Student: A tyrosine sits among charged and greasy side chains on a helix of our target, a GGDEF domain-containing protein from Nocardiaceae.

The target sequence is: MTETIPAPTALSALATFDAASAAVVTYLDSVVPATAWAVTRVVDDNQIYLRANDNALGIDTGLVVGWGPSLCRKMIDGEIPSVVADIEQSGLPPIGVPGHDPVRSYIGVPIRRADGSLFGTMCGYGSRPHSEDLPAAMPALLELLSGLLTTVYETDHARANAERSAELARHDAETDPLTGLVNRRGWNRVLEPEGVRWKTFADPGAVIVVDLDGMKQVNDLHGHAAGDRVIRRAADLLREWAHDADVVARLGGDEFGILVFDRPSSDVETMLDDLSSSAARAHVPMSVGWSTLTEAGSIEASWSVADENMYVSKRRSATRSGVDIHPTPGRHQRAHLGGR

The starting minibinder, 94 residues long, is: MELTLELENGEEVHLRIERKEDHVEVDVTRNPFNKAKLFRITAFREEDEDGEPYVDERTVLLDASPDTPEIVDSVEAAERFQEELNEEVLELSR

Structure prediction before any mutation:
């Protein structure tokens, strides 16, 4: 009973990438037990374990490891074959999750998108060297499953993107009347489905937070109408700077949020350099913080990191000018260093 | 720098302490292989009214697990952590 292969009708219900990934690792566990099976995503030099079976190796769903030193990267680059029967006999460094048995054997294949680019890997890690128990057809089986899973990914990802586009087309109470950007309510309503999408696909992206510098002084010296004009100018600059698929929101007062989709961190860094140049030319001084979506496994956590990084940037500017700043949300404490 | 810190309850966490230009960042993970962060501590070197230096630190939770706040408390209370953090903050340029 416990080792029965799932019925074909259960497989037909697996139209989502998450459900299909779960079914794949469950199936592989039934075929080759005592193995950590996983579907992984590769983004921004990280390998993200989107789904793993229950295993004794501590290789769990949600694990994030560095791509460069990974066995899967070595396999992709041709440094090791798809099957490494005995890692100790292969000259590879020891690999394992602390507190668990070391990895003694490996099997892996790439998962590639329709355009041939690398999505991630389908892989298995054993606590023992592979023996006669590993079916000879296993690499071919993994290649077939990878191709089917890629097909599910492309369809499910396209559906998720269409849903995002429909949500972004709303104009109701979720639009800021001064700027025409998404307001705080609309921003919060976007975040939850994007968090679910990220846990499913681990697509590259970023959260960016912007705060306008010196707005109290502008309002005090030139009135609120002048402050409103600066806010509108900032909004226009951000809208022109962002891609059509990105979300640009005014979160309140002089603060803005941007969700960037389908961009690796290097592209976001280029975007931020462009923003800095444009802000200088437009005389819209701003403090910016950002984070990749890979920081803590949720878009909300990435927003928290972006907000903290913006606080660091704003603190640096205030130190130069001697202006106190309001603390961002977070836990705060002080400790004396003595006379150093 | 990186260190493994044993908490009072016997569990271990992994700290990556990185000195930036004007602050220190501490990323706390469950182990050195897992890069998914539980929380981040950001620490600044500040001076009080008398010119005496102190550490001004902030902690941001990055994981929703219910045990994460207890782990924050345990890490922040650990003498080894405080010693390492103070050393890194003292190396900051002002």
């Amino acid at each position: 009973m416990t080792e029965t292969i799932p019925a074909p009708t259960a497989l037909s219900a697996l139209a989502t990438f998450d459900a299909a990934s779960a079914a794949v690792v469950t199936y592989l566990d039934s075929v080759v037990p005592a193995t950590a099976w996983a579907v992984t995503r590769v983004v921004d030099d990280n390998q993200i374990y989107l789904r793993a079976n229950d295993n004794a190796l501590g290789i769990d769903t949600g694990l994030v490891v560095g791509w460069g030193p990974s066995l899967c990267r070595k396999m992709i680059d041709g440094e090791i074959p798809s099957v490494v029967a005995d890692i100790e006999q292969s000259g590879l460094p020891p690999i394992g999750v602390p507190g668990h048995d070391p990895v003694r054997s490996y099997i892996g294949v790439p998962i590639r998108r329709a355009d041939g680019s690398l999505f991630g890997t389908m892989c298995g890690y054993g606590s023992r060297p592979h023996s006669e128990d590993l079916p000879a057809a296993m690499p071919a089986l993994l290649e077939l499953l990878s191709g089917l899973l890629t097909t599910v990914y492309e369809t499910d990802h396209a559906r998720a993107n269409a849903e995002r586009s429909a949500e972004l087309a709303r104009h109701d109470a979720e639009t800021d009347p001064l700027t025409g950007l998404v307001n705080r309510r609309g921003w919060n309503r976007v975040l939850e489905p994007e968090g679910v999408r990220w846990k499913t696909f681990a697509d590259p992206g970023a959260v960016i937070v912007v705060d306008l510098d010196g707005m109290k002084q502008v309002n005090d010296l030139h009135g609120h109408a002048a402050g409103d004009r600066v806010i509108r100018r900032a909004a226009d600059l951000l809208r022109e700077w962002a891609h059509d698929a990105d979300v640009v929101a005014r979160l309140g007062g002089d603060e803005f949020g941007i969700l960037v989709f389908d961009r690796p961190s290097s592209d976001v860094e280029t975007m931020l350099d462009d923003l800095s140049s444009s802000a200088a030319r437009a005389h819209v001084p701003m403090s910016v913080g950002w984070s990749t979506l890979t920081e803590a496994g949720s878009i909300e956590a990435s927003w928290s990191v972006a907000d903290e990084n913006m606080y660091v940037s704003k603190r640096r500017s205030a130190t130069r000018s001697g202006v106190d700043i309001h603390p961002t949300p977070g836990r705060h404490q002080r400790a004396h260093l003595g006379g150093r | 720098m990186e260190l493994t810190l044993e908490l009072e309850n016997g569990e271990e966490v992994h700290l990556r302490i990185e000195r930036k230009e004007d602050h220190v960042e501490v990323d706390v993970t469950r182990n050195p292989f897992n890069k998914a962060k539980l929380f981040r501590i950001t620490a600044f070197r500040e001076e009080d009214e008398d010119g005496e230096p102190y550490v001004d630190e902030r902690t941001v939770l990055l994981d929703a697990s219910p045990d994460t706040p207890e782990i924050v408390d345990s890490v922040e209370a650990a003498e080894r952590f405080q010693e390492e953090l103070n050393e890194e903050v003292l190396e900051l340029s002002r």

How does the binder meet that tyrosine?

Tutor: Every structure and outcome we discuss is computed rather than measured. Binder Phe44 and Arg58 lie against it, at target position 311. Each trial mutates the template, meaning the best design so far.

Student: Would a variant with His23 to Arg, Glu25 to Gln and Lys35 to Arg be preferred over the starting design?

Tutor: No, the starting design is predicted to bind better. Arg35 keeps lysine's contacts and adds target Gly66 and the Asp45 backbone, while Gln25 gives up a marginal touch. Arg23 still meets target Val312 but brings positive charge near Arg316, so repulsion may outweigh the gains.

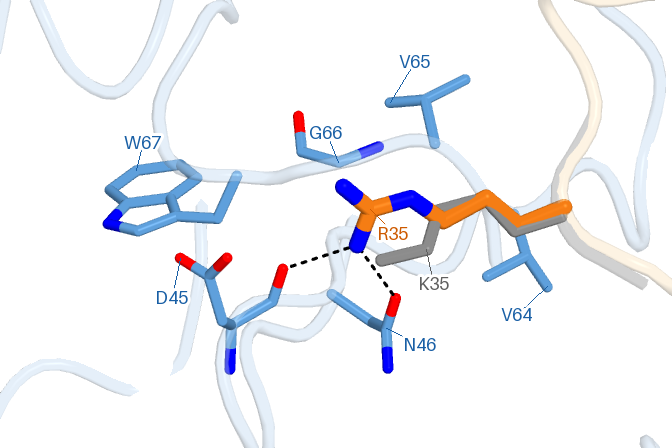
Lys35 to Arg near target Asp45, Asn46 and Val64, with the old side chain gray, the new one orange and target residues blue. The close-ups each come from a single predicted structure, whose polar contacts are dashed; only those that persist from model to model count as bonds in the text.

Student: Would Asn31 to Ile, Arg58 to Gln and Glu76 to Ser hurt binding?

Tutor: Yes, they're predicted to hurt badly, leaving no reliable placement. In the template, Asn31 touches target Pro98, while Arg58 and Glu76 form salt bridges with target Glu308 and Arg331. Losing both charge pairs is a plausible cause.

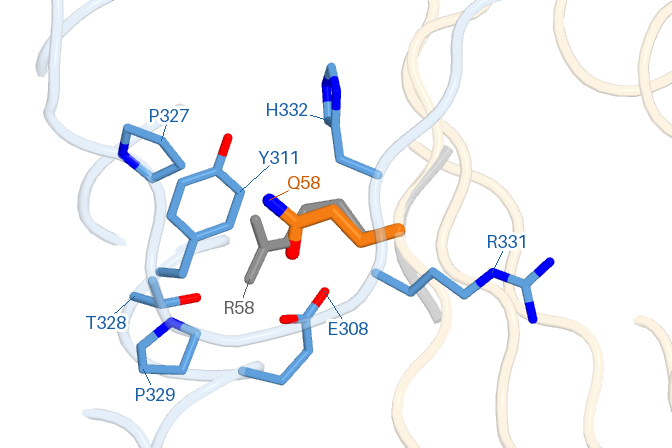
Arg58 to Gln, overlaid on the template's pose, near target Glu308 and Tyr311.

Student: Is Ala36 to Pro predicted to strengthen or weaken binding?

Tutor: To weaken it. Alanine only grazes the target, whereas proline rests against target Val64 and Gly297. However, binder Pro32, Tyr54 and Asp56 each lose a contact, suggesting that a stiffer loop disturbs the fit elsewhere.

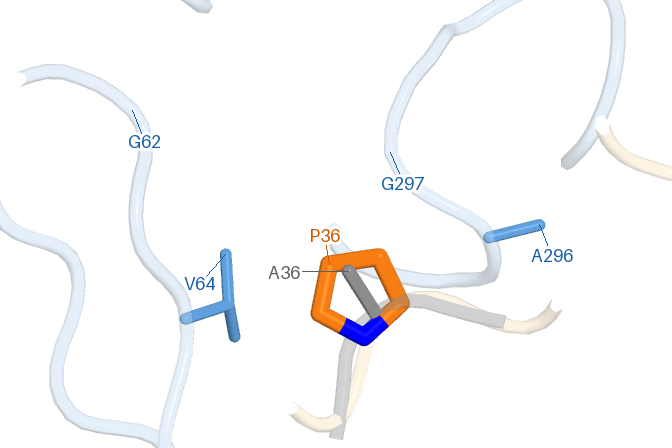
Ala36 to Pro near target Val64 and Gly297.

Student: True or false: a variant with Glu25 to Pro, Ala36 to Lys and Asp73 to Gly binds about as well as the template?

Tutor: False; predicted binding is far worse, with no dependable pose. Glu25 and Ala36 hardly touch the target, but proline can disrupt the strand at 25. Gly73 removes a salt bridge to target Arg331 and may loosen its own helix.

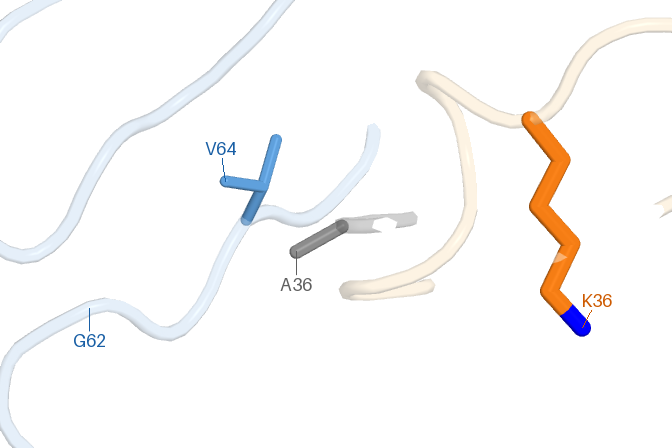
Ala36 to Lys, overlaid on the template's pose, near target Gly62 and Val64.

Student: Would the binder hold less well with Phe33 to Tyr, Val72 to Pro and Asn86 to Asp?

Tutor: Yes, less well in the prediction. Tyr33 adds target Pro98 to phenylalanine's contacts, but positions 72 and 86 let go of target Arg331 and Leu337. The pose shifts, and binder Pro53 also loses Leu337. Proline in a binder helix may contribute.

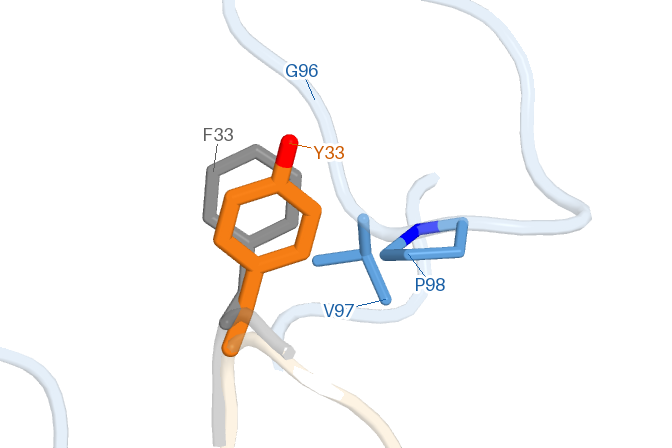
Phe33 to Tyr beside target Gly96, Val97 and Pro98.

Student: Would Glu25 to Pro, Thr42 to Ser and Glu76 to Ala be preferred over the template?

Tutor: No, the template is expected to bind far better. The variant has no trustworthy pose. Serine could in principle keep threonine's hydrogen bond to target Glu308, but alanine cannot pair with target Arg331, and proline again interrupts a strand.

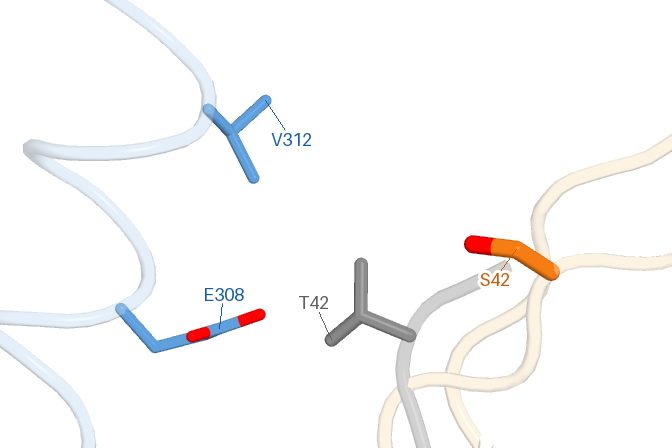
Thr42 to Ser, overlaid on the template's pose, near target Glu308 and Val312.

Student: Would Pro32 to Glu, Phe33 to Met and Thr59 to Ala hurt how the binder sticks?

Tutor: Yes, they're predicted to hurt. Met33 keeps target Gly96 and Val97 and adds Val65. But Glu32 loses proline's contact with target Pro98, and Ala59 loses threonine's packing and backbone hydrogen bond with target Arg331, which may outweigh that addition.

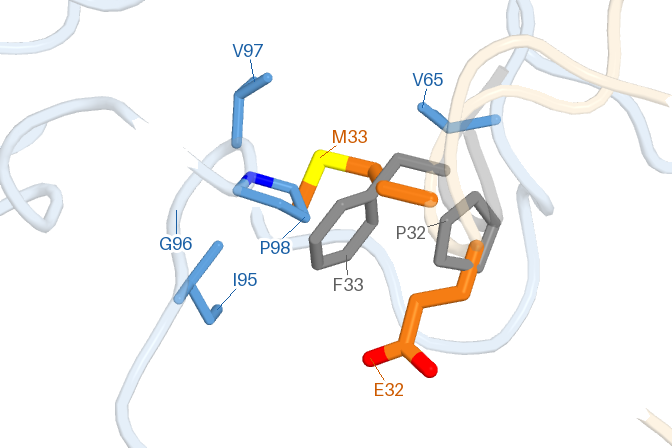
Phe33 to Met and Pro32 to Glu near target Val65, Val97 and Pro98.

Student: Does Lys37 to Arg strengthen or weaken predicted binding?

Tutor: It weakens it greatly, and the binder's placement becomes uncertain. Lysine only brushes target Glu295 and Ala296, and arginine preserves its charge, so the contacts don't explain this result.

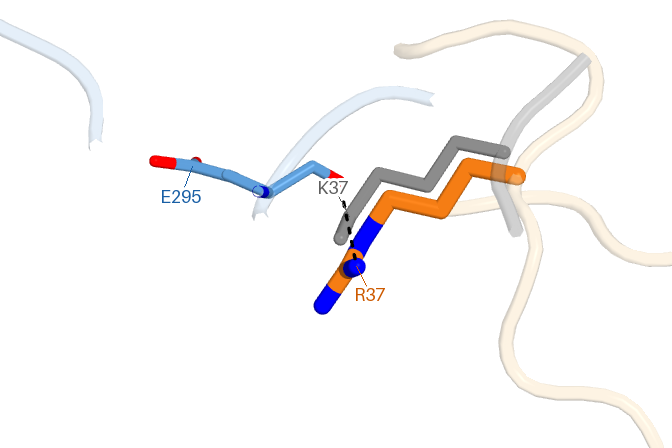
Lys37 to Arg beside target Glu295.

Student: Suppose I claim that Ala36 to Trp, Pro53 to Asp and Leu62 to Trp leave binding about equal. True or false?

Tutor: False; modelled binding is much worse, and no convincing pose emerges. Ala36 skims the target, Pro53 lies against target Leu337 and Arg340, and Leu62 against target Ala301 and Val305. Two tryptophans might crowd the interface, and aspartate is a poor partner for leucine.

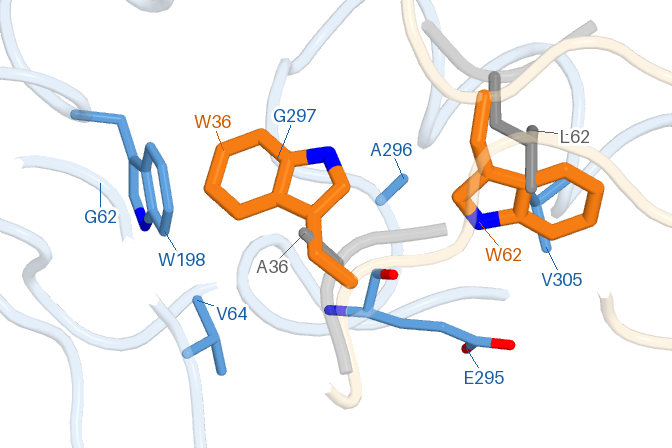
Leu62 to Trp and Ala36 to Trp near target Val64, Ala296 and Val305.

Student: Would a variant with His23 to Glu, Pro53 to Tyr and Tyr54 to Ile bind less well?

Tutor: Yes, it's predicted to bind far less well. The mutations alter packing at target Val312 and along the stretch from Arg334 to Arg340. Without a reliable new pose, the contacts can't tell us which change matters.

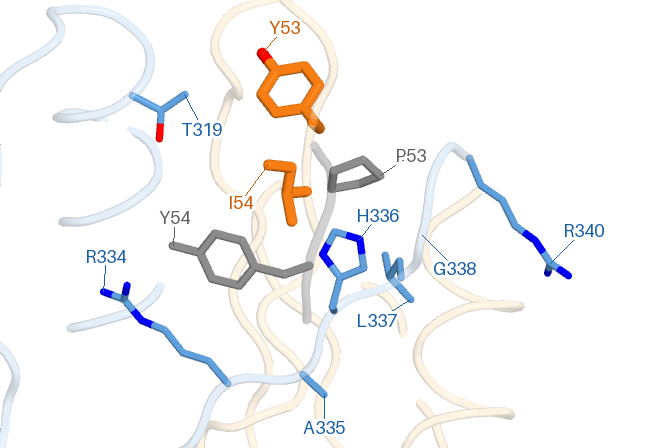
Pro53 to Tyr and Tyr54 to Ile, overlaid on the template's pose, near target Arg334, His336 and Leu337.

Student: Would Lys37 to Tyr be preferred for engaging the target?

Tutor: No, the template's computed binding is far better. As with arginine, a glancing contact gives way to an uncertain pose. Perhaps this loop position has little room for broad, flat groups.

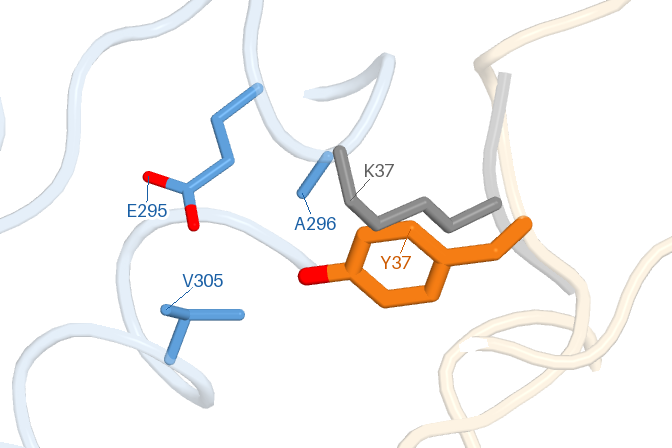
Lys37 to Tyr near target Glu295, Ala296 and Val305.

Student: Would Phe33 to Leu, Glu57 to Tyr and Ala64 to Lys hurt?

Tutor: No, they're actually predicted to help, and this becomes the template. Binder Lys64 forms a salt bridge with target Glu300, where alanine has no steady contact. Leu33 keeps target Val97 and trades Gly96 for Val65, a good hydrophobic match. Tyr57 preserves the bonds to target Gln333, though binder Pro53 loses a backbone bond. No single mutation can take the credit.

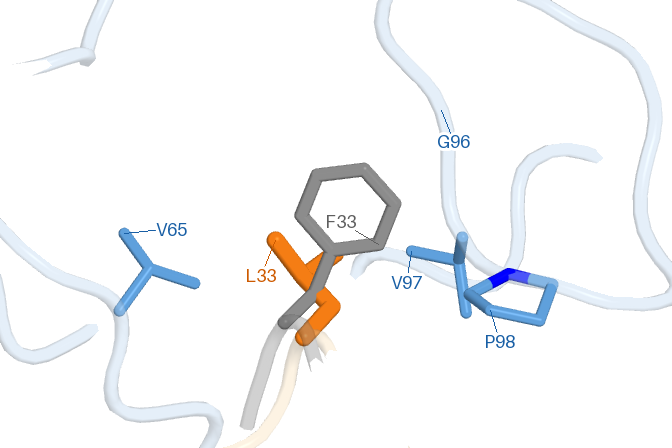
Phe33 to Leu near target Val65 and Val97.

Student: On this template, is Ala36 to Pro predicted to strengthen or weaken binding?

Tutor: To weaken it again. Alanine's light touch on target Val64 becomes packing against Ala296 and Gly297. Despite gains elsewhere, binder Asn34 loses its bond to target Val64, and binder Pro32 again loses target Pro98, consistent with a distorted loop.

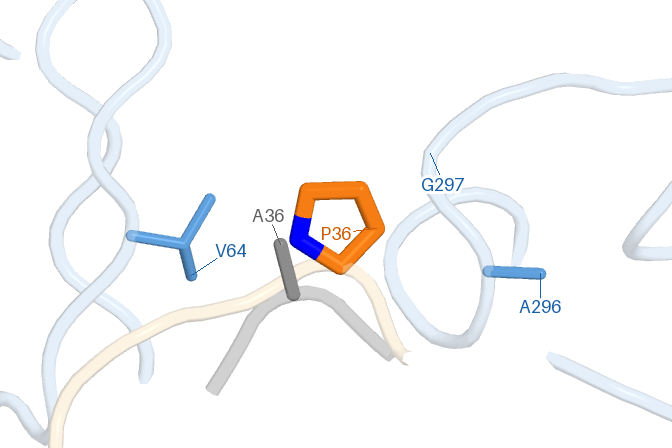
Ala36 to Pro near target Val64, Ala296 and Gly297.

Student: True or false: Lys37 to Leu, Val55 to Ile and Glu76 to Arg leave binding about equal?

Tutor: True, as predicted, so the template stays. Leu37 loses a hydrogen bond to target Glu295, and Arg76 loses the salt bridge to target Arg331 while keeping Gln333. Ile55 adds packing against target Ala335. Gains and losses may cancel.

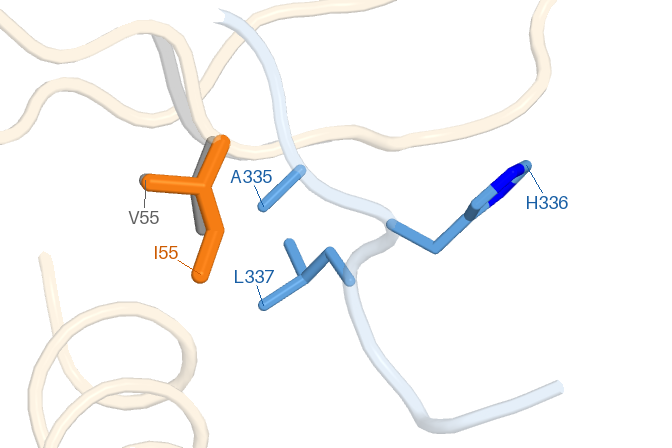
Val55 to Ile beside target Ala335, His336 and Leu337.

Student: Would the binder hold less well with Glu21 to Phe, Glu46 to Tyr and Leu62 to Phe?

Tutor: Yes, much less well in the model. Position 21 makes no steady contact either way, and Phe62 adds target Ala296 to leucine's contacts. Tyr46 replaces a salt bridge to target Arg315 with hydrogen bonding and packing. The lost charge pair or the bulk at 62 could be responsible.

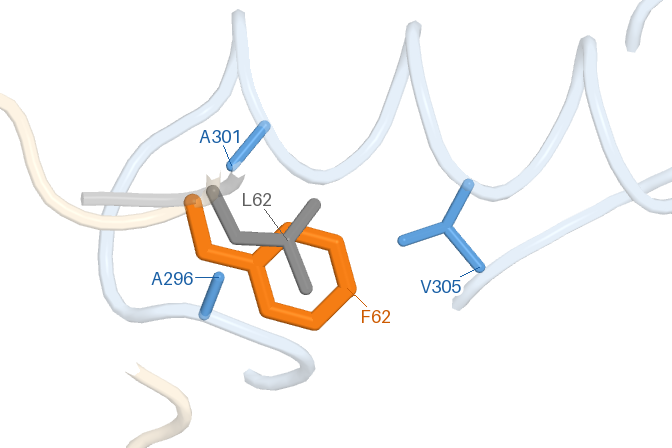
Leu62 to Phe near target Ala296, Ala301 and Val305.

Student: Would Arg40 to Met be preferred over the template?

Tutor: Yes, it's predicted to bind better, and it is kept. Arginine pairs with target Glu295, whereas methionine settles against target Val305, and binder Lys37 takes over the Glu295 salt bridge. The binder seems to gain hydrophobic contact while that charge still has a partner.

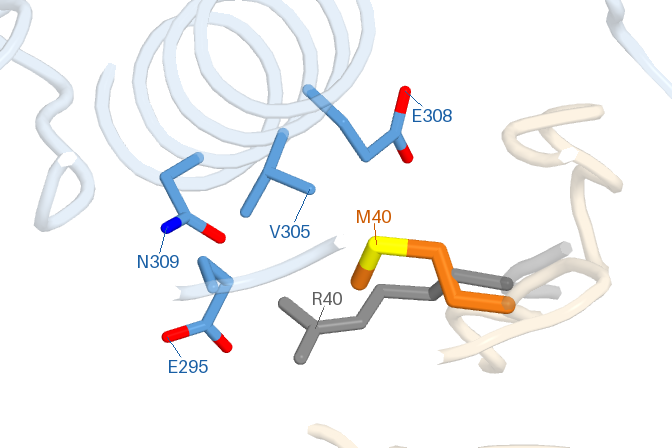
Arg40 to Met near target Glu295 and Val305.

Student: Which design is best overall?

Tutor: The one carrying Phe33 to Leu, Arg40 to Met, Glu57 to Tyr and Ala64 to Lys. Its predicted binding is far better than the starting design's, with a confidently modelled interface.

Its sequence is: MELTLELENGEEVHLRIERKEDHVEVDVTRNPLNKAKLFMITAFREEDEDGEPYVDYRTVLLDKSPDTPEIVDSVEAAERFQEELNEEVLELSR

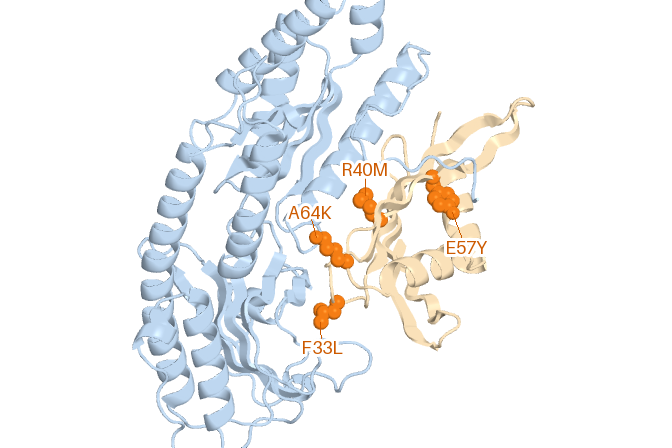
The final complex, with the target pale blue, the binder pale orange and side chains that differ from the start as orange spheres.

Student: What does this target want from a binder?

Tutor: The predictions favor hydrophobic cover for the target helix: binder Met40 and Leu62 on Val305, and binder Phe44 on Tyr311 and Val312. Around that they favor complementary charges, with binder Arg58 facing target Glu308, binder Glu46 and Asp56 facing Arg315, binder Asp22 facing Arg316, and binder Lys37 facing Glu295. At a second patch, binder Pro32 and Leu33 cover target Pro98, Val97 and Val65, while binder Lys35 pairs its backbone with target Val64. Only Met40 shows its benefit as a lone mutation, and several of these positions are never varied.

The predictions disfavor proline at binder position 36 and arginine or tyrosine at 37. Less certainly, since those mutations come in groups, they argue against prolines in strands or helices, aromatics at 62, positive charge near target Arg316, and removing the charged partners of target Glu308 and Arg315.